Researcher: The target is the anti-sigma-factor antagonist from Mycolicibacterium.

Target sequence: MHNLTLPQSRRNSASNITECEMAAYCTKWLAPSSAVLSVFGEIDAANWREFSDYVYLHLPHVRELVLDLTGVEFFGTAAFSAVHDVSTRAADEGIDWTVVPSRAVSRLLRICDPDAVLPIEESVASALLRLQRDPSDLLQIVAKAR

Starting binder: SKKKKTDYINISKPGGDKYELKIDATLEGNTLTLNVEIYKNGKFKKTVDETKEVENGQYEFTFDELKEYVRLVQ

Co-folded model of the target and the binder:
Amino acid sequence: MHNLTLPQSRRNSASNITECEMAAYCTKWLAPSSAVLSVFGEIDAANWREFSDYVYLHLPHVRELVLDLTGVEFFGTAAFSAVHDVSTRAADEGIDWTVVPSRAVSRLLRICDPDAVLPIEESVASALLRLQRDPSDLLQIVAKAR
Amino acid sequence: SKKKKTDYINISKPGGDKYELKIDATLEGNTLTLNVEIYKNGKFKKTVDETKEVENGQYEFTFDELKEYVRLVQ
Repeated sequence: MHNLTLPQSRRNSASNITECEMAAYCTKWLAPSSAVLSVFGEIDAANWREFSDYVYLHLPHVRELVLDLTGVEFFGTAAFSAVHDVSTRAADEGIDWTVVPSRAVSRLLRICDPDAVLPIEESVASALLRLQRDPSDLLQIVAKAR
Repeated sequence: SKKKKTDYINISKPGGDKYELKIDATLEGNTLTLNVEIYKNGKFKKTVDETKEVENGQYEFTFDELKEYVRLVQ
């Protein structure tokens, strides 16, 4: 690879960022317009745009969406703002969606979503059952917080 | 009978390299066989084969395991 875009993004300049934590993203299509997006790791001020962009990439293509955050070990207020923006877009587009939180995500949601307006399911399995999908027929990546 | 599935996991840091894992999973009984192809910035780097025993037809990655795949090709 001799792509010249590397130097500036790799300088770790003084853009208020120390070395950022990684995040991982997995998309499983249940049907042509139904997907499960699984997120792992830490979502904070350093990477919330990447998280947001990943979810937004799918919104034009889904009518049903499960946002699986069970593998998220840290979830900051910037990450909540991103989910809230997705919620607004999902309502505008008529997308039937749910969020499945980890314990870290649940703690933040109690603070940031006091009116409980986000559509929460307790597990990916219950989210799939709500969509009338059989969870036992799927070979799934099961997120596990460390 | 056998179950097969292909999953893709994208892993990144803001402003950093982008990694993709292509995971071909085959489940036979409780034995899960994984063939993991690791791509860095769109280029194939390595294949890892693993076998695991699983419960209820599901397999489990921790985020630490995903980071280890990335370390192999950093």

Modeller: Every structure, gain, loss and tie here is computed rather than measured.

Researcher: The first design carries the binder mutations S12Y and F63H. Ser12 hydrogen-bonds to target Ala23 and Glu50, while Phe63, in the binder's helix, rests against target Met22, Ala23, Ala24, Phe40 and Gly41. True or false: these mutations would favor binding.

Modeller: False; they are predicted to disfavor it, so the starting binder remains our reference. No reliable pose emerges, but histidine may be too polar for that hydrophobic patch.

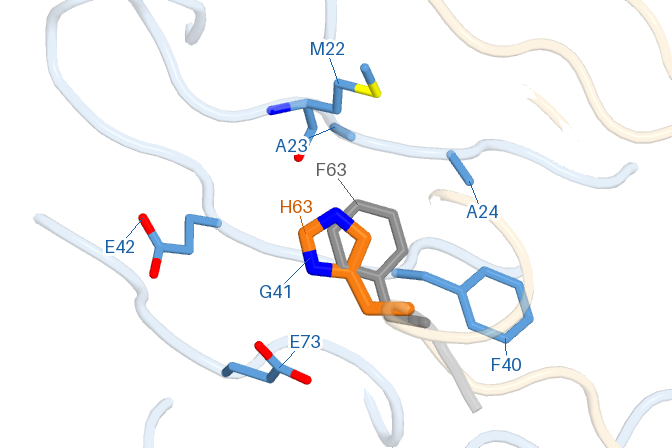
F63H overlaid on the earlier pose, with the old side chain gray, the new one orange, and target residues including Met22 and Phe40 blue. These views use one predicted model apiece and draw its polar contacts as dashes; some don't hold up in repeat predictions, and the text doesn't count them.

Researcher: Binder Ile9 and Lys13, on the first strand, touch the target at Cys26 and Ile141, and at Met22, respectively. Do I9A, K13T and F63L undermine what the reference does well?

Modeller: Yes, predicted binding falls, and the binder's placement is uncertain. Smaller side chains at 9 and 63 plausibly cover too little nonpolar surface.

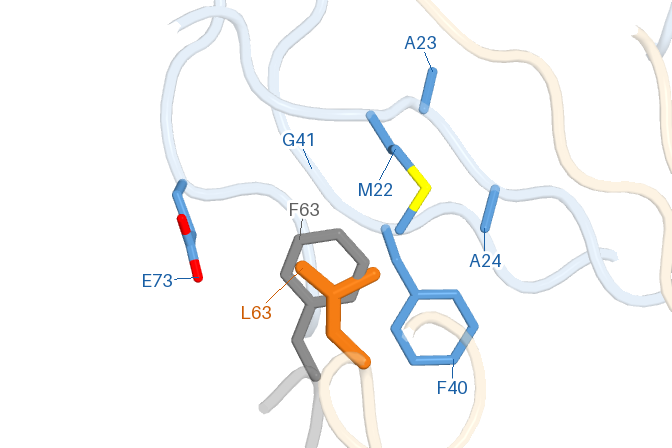
F63L with target Met22, Ala24 and Phe40.

Researcher: Binder Asp7 meets target Lys28 and Ile141; the binder's loop residue Glu60 touches target Val142 and forms a salt bridge with Lys144. How do D7P and E60F change binding?

Modeller: They erode predicted binding and leave no trustworthy pose. Proline may distort the strand, and phenylalanine cannot keep the salt bridge.

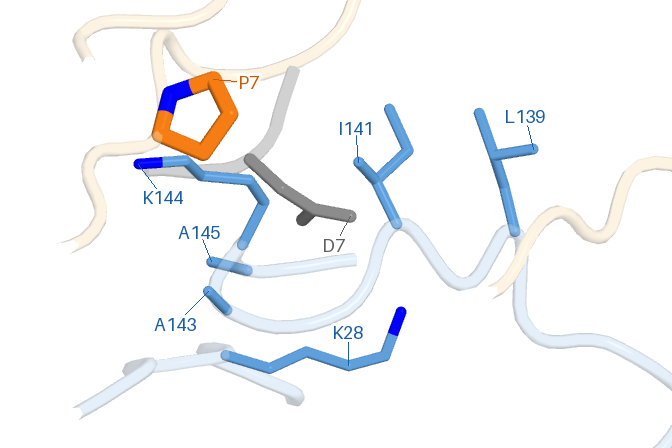
D7P with target Lys28, Leu139 and Ile141.

Researcher: Binder Lys13 lies against target Met22, while Asp17, on the binder's second strand, has no lasting partner. Would K13E with D17E favor binding?

Modeller: No, computed binding is about the same. Glu13 still reaches target Met22, suggesting that charge matters little to this contact. The pose shifts, and binder Pro14 leaves target Ala46 and Asn47.

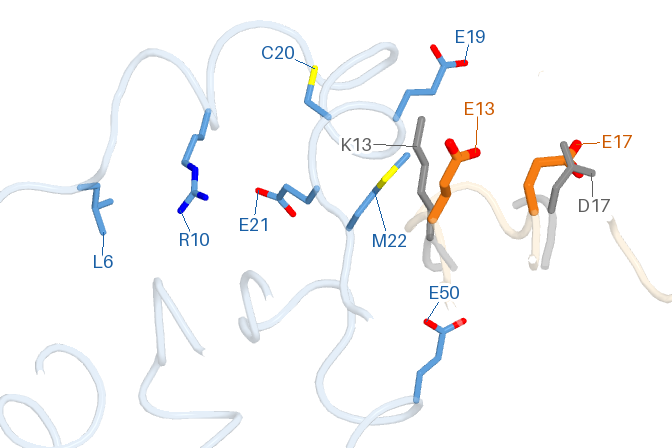
K13E and D17E with target Arg10, Glu21 and Met22.

Researcher: Binder Lys3 contacts target Ser136 and Asp137, Ile11 covers target Met22 and Ala24, and Leu32 grazes target Leu139. Do K3R, I11P and L32F undermine the reference?

Modeller: Yes, the predicted loss is large. Without a dependable pose the cause is unclear, but proline lacks a backbone NH and could disrupt the strand that pairs with the target.

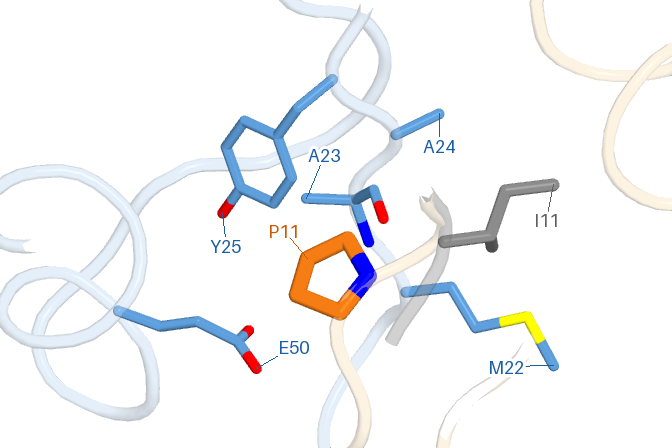
I11P overlaid on the earlier pose, with target Met22, Ala24 and Tyr25.

Researcher: How does S12Y with F63Q change binding, replacing the serine at target Glu50 and the ring at target Phe40?

Modeller: It sharply erodes predicted binding, with no clear pose. Both designs containing S12Y lose, and this one loses more, so glutamine seems a poorer substitute at 63 than histidine, perhaps because it has no ring.

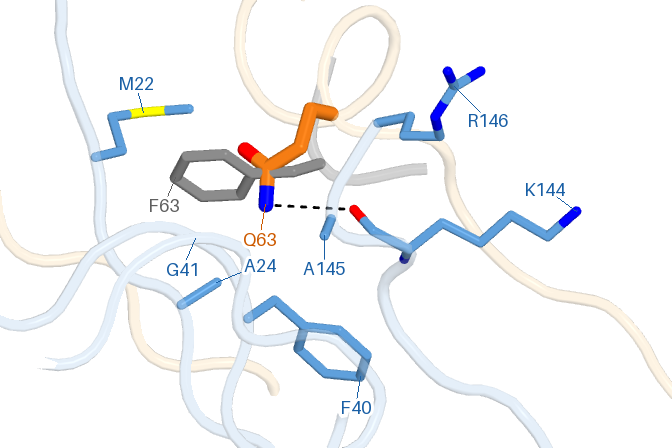
F63Q with target Met22, Ala24 and Phe40.

Researcher: K13S alters a contact with target Met22, and Q74I changes the binder's free end. True or false: they would favor binding.

Modeller: False; predicted binding is essentially unaffected. In a shifted pose, Ser13 still touches target Met22, so a long side chain seems unnecessary there. Ile74 finds no steady partner.

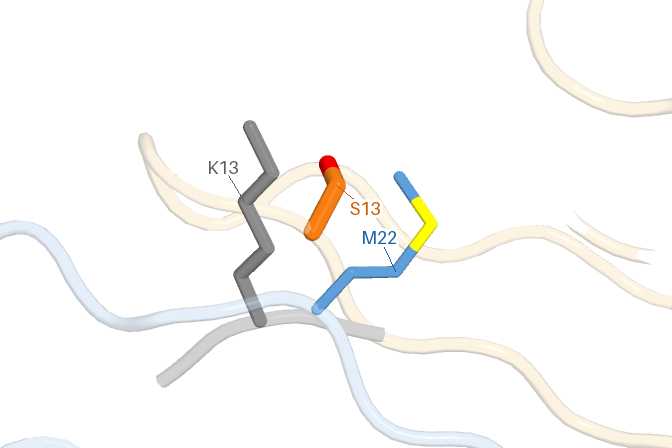
K13S beside target Met22, with the old binder overlaid on the new pose.

Researcher: Binder Lys5 touches target Leu139, Asn10 pairs backbones with target Tyr25, and Gly15 skims target Arg10. Do K5Y, N10V and G15S undermine the reference?

Modeller: No, they keep pace in the predictions, and the reference stays. Tyr5 and Ser15 hold no steady contact as the pose shifts. Val10 keeps the backbone bond, which presumably asks little of the side chain.

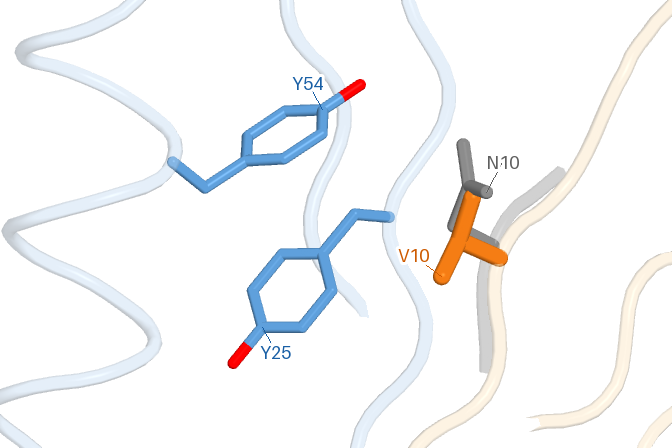
N10V with target Tyr25 and Tyr54.

Researcher: Besides Lys5 at target Leu139, the binder has Tyr8 brushing target Tyr25 through Thr27, and Phe61 against target Ile141. How do K5W, Y8F and F61L change binding?

Modeller: They greatly boost predicted binding, and this becomes the reference. The pose shifts: Trp5 spans target Leu139 and Ile141, while Leu61 adds backbone hydrogen bonds to target Ile141 and Ala143. Phe8 stays peripheral. A better grip on the target's C-terminal tail is the likely reason, though no single mutation can take the credit.

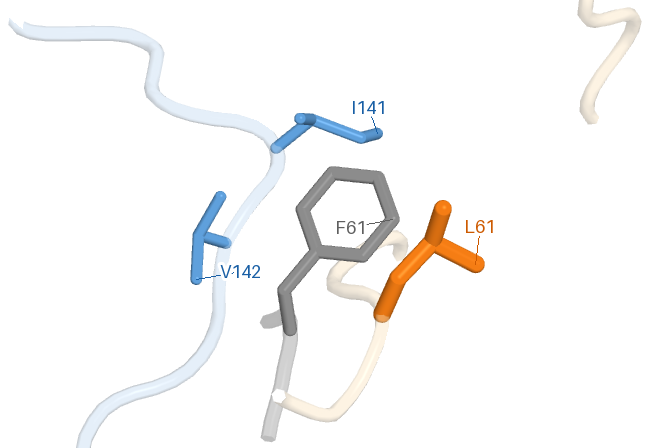
F61L with target Ile141 and Val142.

Researcher: Binder Asp7 now forms a salt bridge with target Lys28 and a hydrogen bond to the backbone of Ile141, which binder Leu61 also holds. Would D7A with L61I favor binding?

Modeller: No, it strongly disfavors predicted binding. Ala7 makes neither polar interaction, and Ile61 still touches target Ile141 but loses its backbone bonds. Branching close to the backbone may hinder the loop's fit.

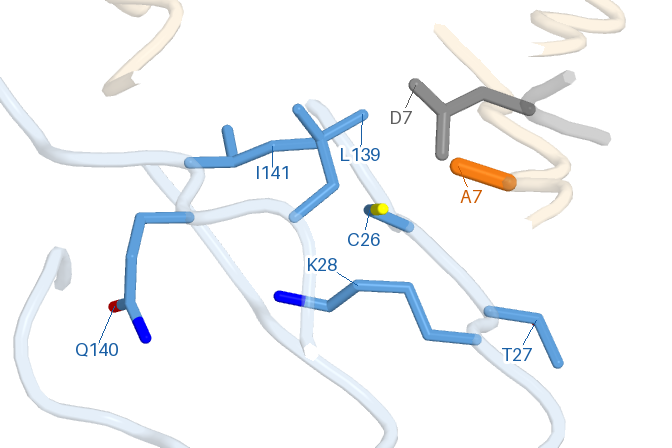
D7A with target Cys26, Lys28 and Ile141.

Researcher: W5V, I11Y and F63Y replace residues resting on target Leu139, Ala24 and Phe40, respectively. Do they undermine the reference?

Modeller: Yes, severely, according to the predictions, and no pose is convincing. Valine may be too small to span the tail, while either tyrosine could crowd the patch around target Met22.

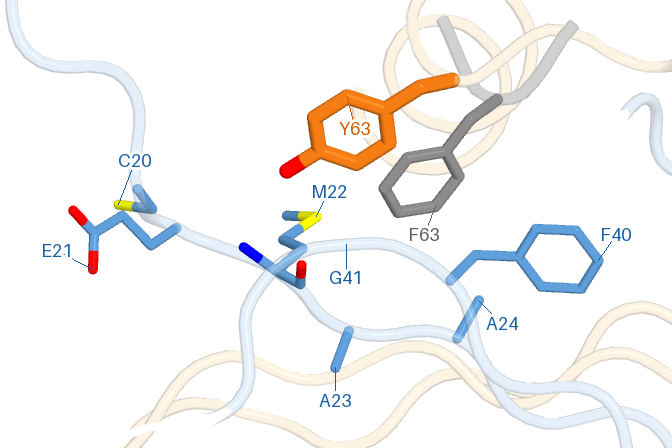
F63Y overlaid on the earlier pose, with target Met22, Ala24 and Phe40.

Researcher: Binder Trp5 holds the target's tail, Ser12 bonds to target Ala23 and Glu50, and binder Asn35 has no steady contact. How do W5K, S12T and N35S change binding?

Modeller: They erode modelled binding heavily. Thr12 keeps both hydrogen bonds and Ser35 stays unengaged, but Lys5 touches target Leu138 in place of Leu139 and Ile141. Losing tryptophan's broad ring is the likeliest cause.

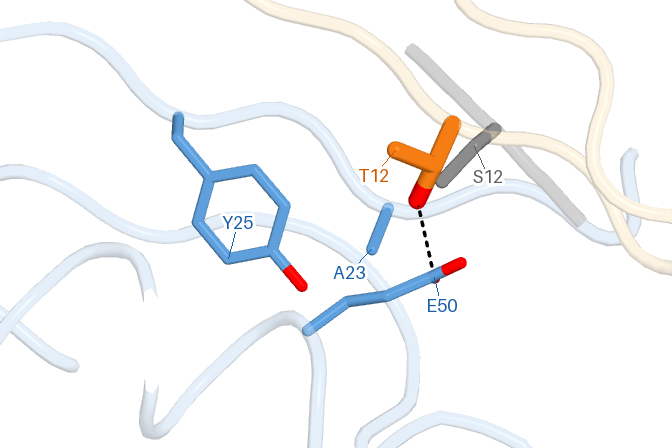
S12T with target Ala23, Tyr25 and Glu50.

Researcher: True or false: D7Q and S12Q, replacing the partners of target Lys28 and Glu50, would favor binding.

Modeller: False; expected binding is far weaker. The glutamines still touch those residues, but the salt bridge and the hydrogen bond to target Glu50 disappear. Contact alone apparently cannot replace matched charge and geometry.

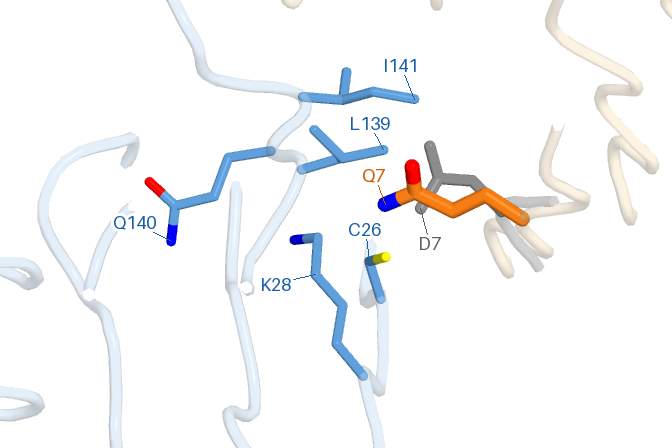
D7Q with target Cys26, Lys28 and Ile141.

Researcher: Binder Ile9 now touches target Cys26 and Val142, while binder Trp5 and Leu61 share target Ile141. Do W5F, I9L and L61F undermine the reference?

Modeller: Yes, by a wide predicted margin. Phe5 keeps only target Leu139, Leu9 trades target Val142 for Ile141, and Phe61 bonds to the backbone of target Val142 instead of Ile141 and Ala143. All remain hydrophobic, so shape probably matters too.

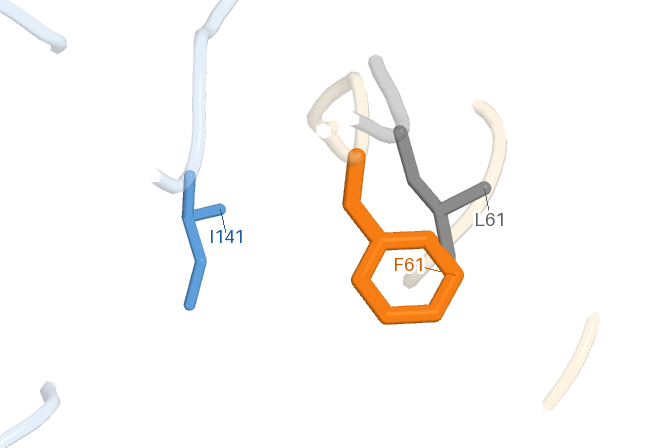
L61F with target Ile141.

Researcher: Pro14, in a binder loop, touches target Ala46 and Asn47; binder Asp64 now has no stable contact. How do P14A and D64E change binding?

Modeller: They boost predicted binding, and both join the reference. Ala14 keeps the same neighbors and Glu64 stays unengaged, so the contacts do not explain the gain.

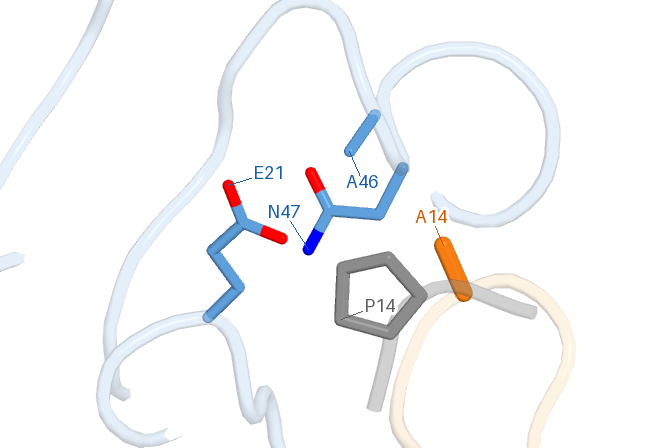
P14A with target Glu21, Ala46 and Asn47.

Researcher: In the binder's loops, Gly15 has no steady partner and Tyr59 only grazes target Gln140 and Ile141. True or false: G15S with Y59P would favor binding.

Modeller: True, as predicted, and both carry forward. Pro59 settles against target Leu139, while Ser15 stays free. In the shifted pose, binder Lys3 and Trp5 gain hydrogen bonds to target Ser136 and Asp137, respectively, though binder Asp7 releases target Ile141. Proline may stiffen the loop usefully, but its effect is not isolated.

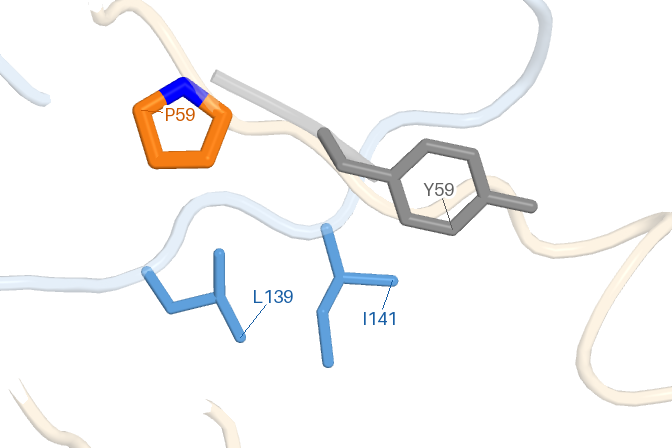
Y59P with target Leu139 and Ile141.

Researcher: Binder Lys3 bonds to target Ser136, and Glu60 now touches target Val142 and pairs with Arg146. Do K3Y and E60H undermine the reference?

Modeller: No, computed binding keeps pace, though neither is adopted. Tyr3 hardly reaches target Ser136, and His60 lies against target Gln140, Val142 and Arg146. The lost polar bonds may be dispensable, or the new packing may compensate.

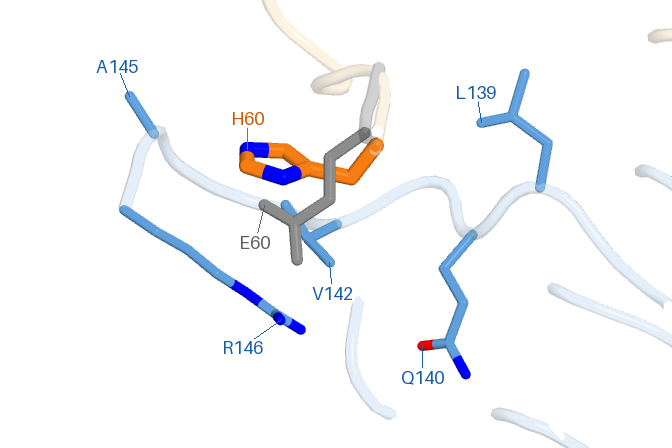
E60H with target Gln140, Val142 and Arg146.

Researcher: Binder Phe63 covers target Met22, Ala24, Phe40, Gly41 and Ala143; binder Arg71 just brushes target Ala14 and Ser15. How do F63E and R71K change binding?

Modeller: They erode predicted binding steeply. Glu63 keeps a backbone bond to target Val142 but loses the packing and sits near target Glu73. Lys71 has no steady contact. An uncovered hydrophobic patch and charge repulsion probably both contribute.

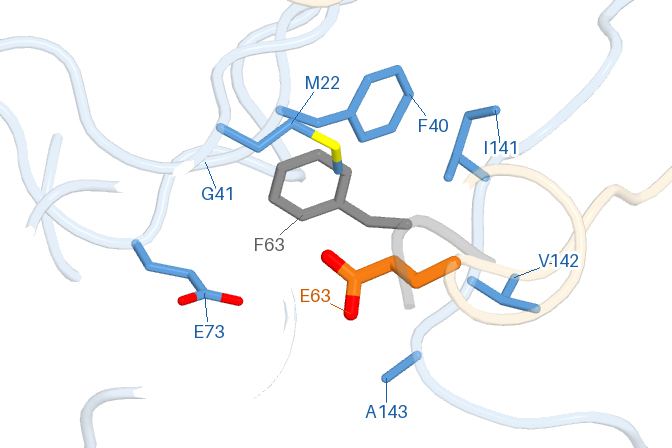
F63E with target Met22, Phe40 and Glu73.

Researcher: Binder Lys3 holds target Ser136, Ile11 sits on target Met22 and Ala24, and Thr62 touches target Lys144 and Ala145. Would K3N, I11W and T62A favor binding?

Modeller: No, modelled binding is far worse, with no credible pose. Tryptophan may be too bulky at 11, although the other mutations could contribute.

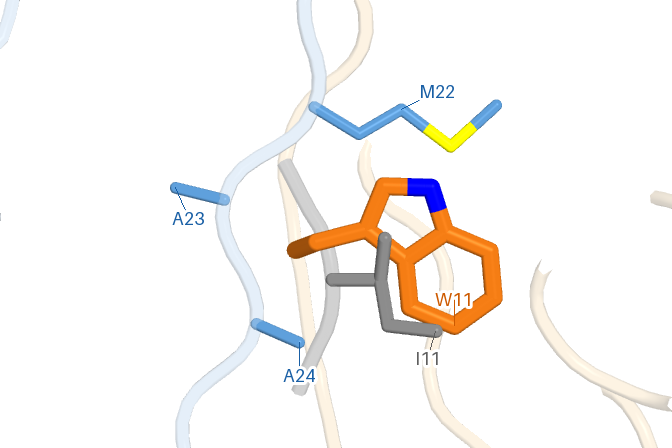
I11W overlaid on the earlier pose, with target Met22, Ala23 and Ala24.

Researcher: Which design is best overall?

Modeller: The one carrying K5W, Y8F, P14A, G15S, Y59P, F61L and D64E. Its interface is confidently modelled, and its predicted binding is far better than the starting binder's.

Final sequence: SKKKWTDFINISKASGDKYELKIDATLEGNTLTLNVEIYKNGKFKKTVDETKEVENGQPELTFEELKEYVRLVQ

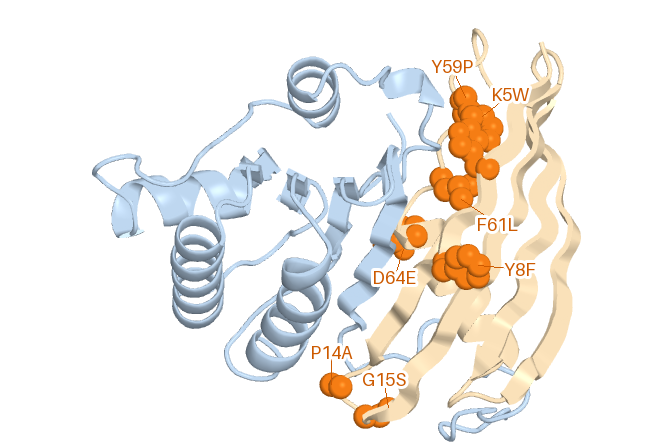
The final complex, with the target pale blue, the binder pale orange, and side chains that differ from the start as orange spheres.

Researcher: What does this target want from a binder?

Modeller: The predictions favor a strand that pairs with target Tyr25 and Ala23 through binder positions 10 and 12, beside a hydrophobic cover for target Met22, Ala24 and Phe40. Binder Ile11 and Phe63 supply that cover, and every design replacing either fares worse. Along the target's tail, they favor a broad tryptophan at binder position 5, isoleucine at 9, and a loop with Pro59 and a backbone-bonded Leu61. Binder Asp7 suits target Lys28, and a small hydroxyl side chain at 12 suits target Glu50.

Binder positions 10, 13 and 60 tolerate some variation. The predictions argue against proline within the pairing strand, bulky aromatics at 11, polar or acidic residues at 63, and removing the charge at 7. Because the mutations come in groups, these preferences remain inferences.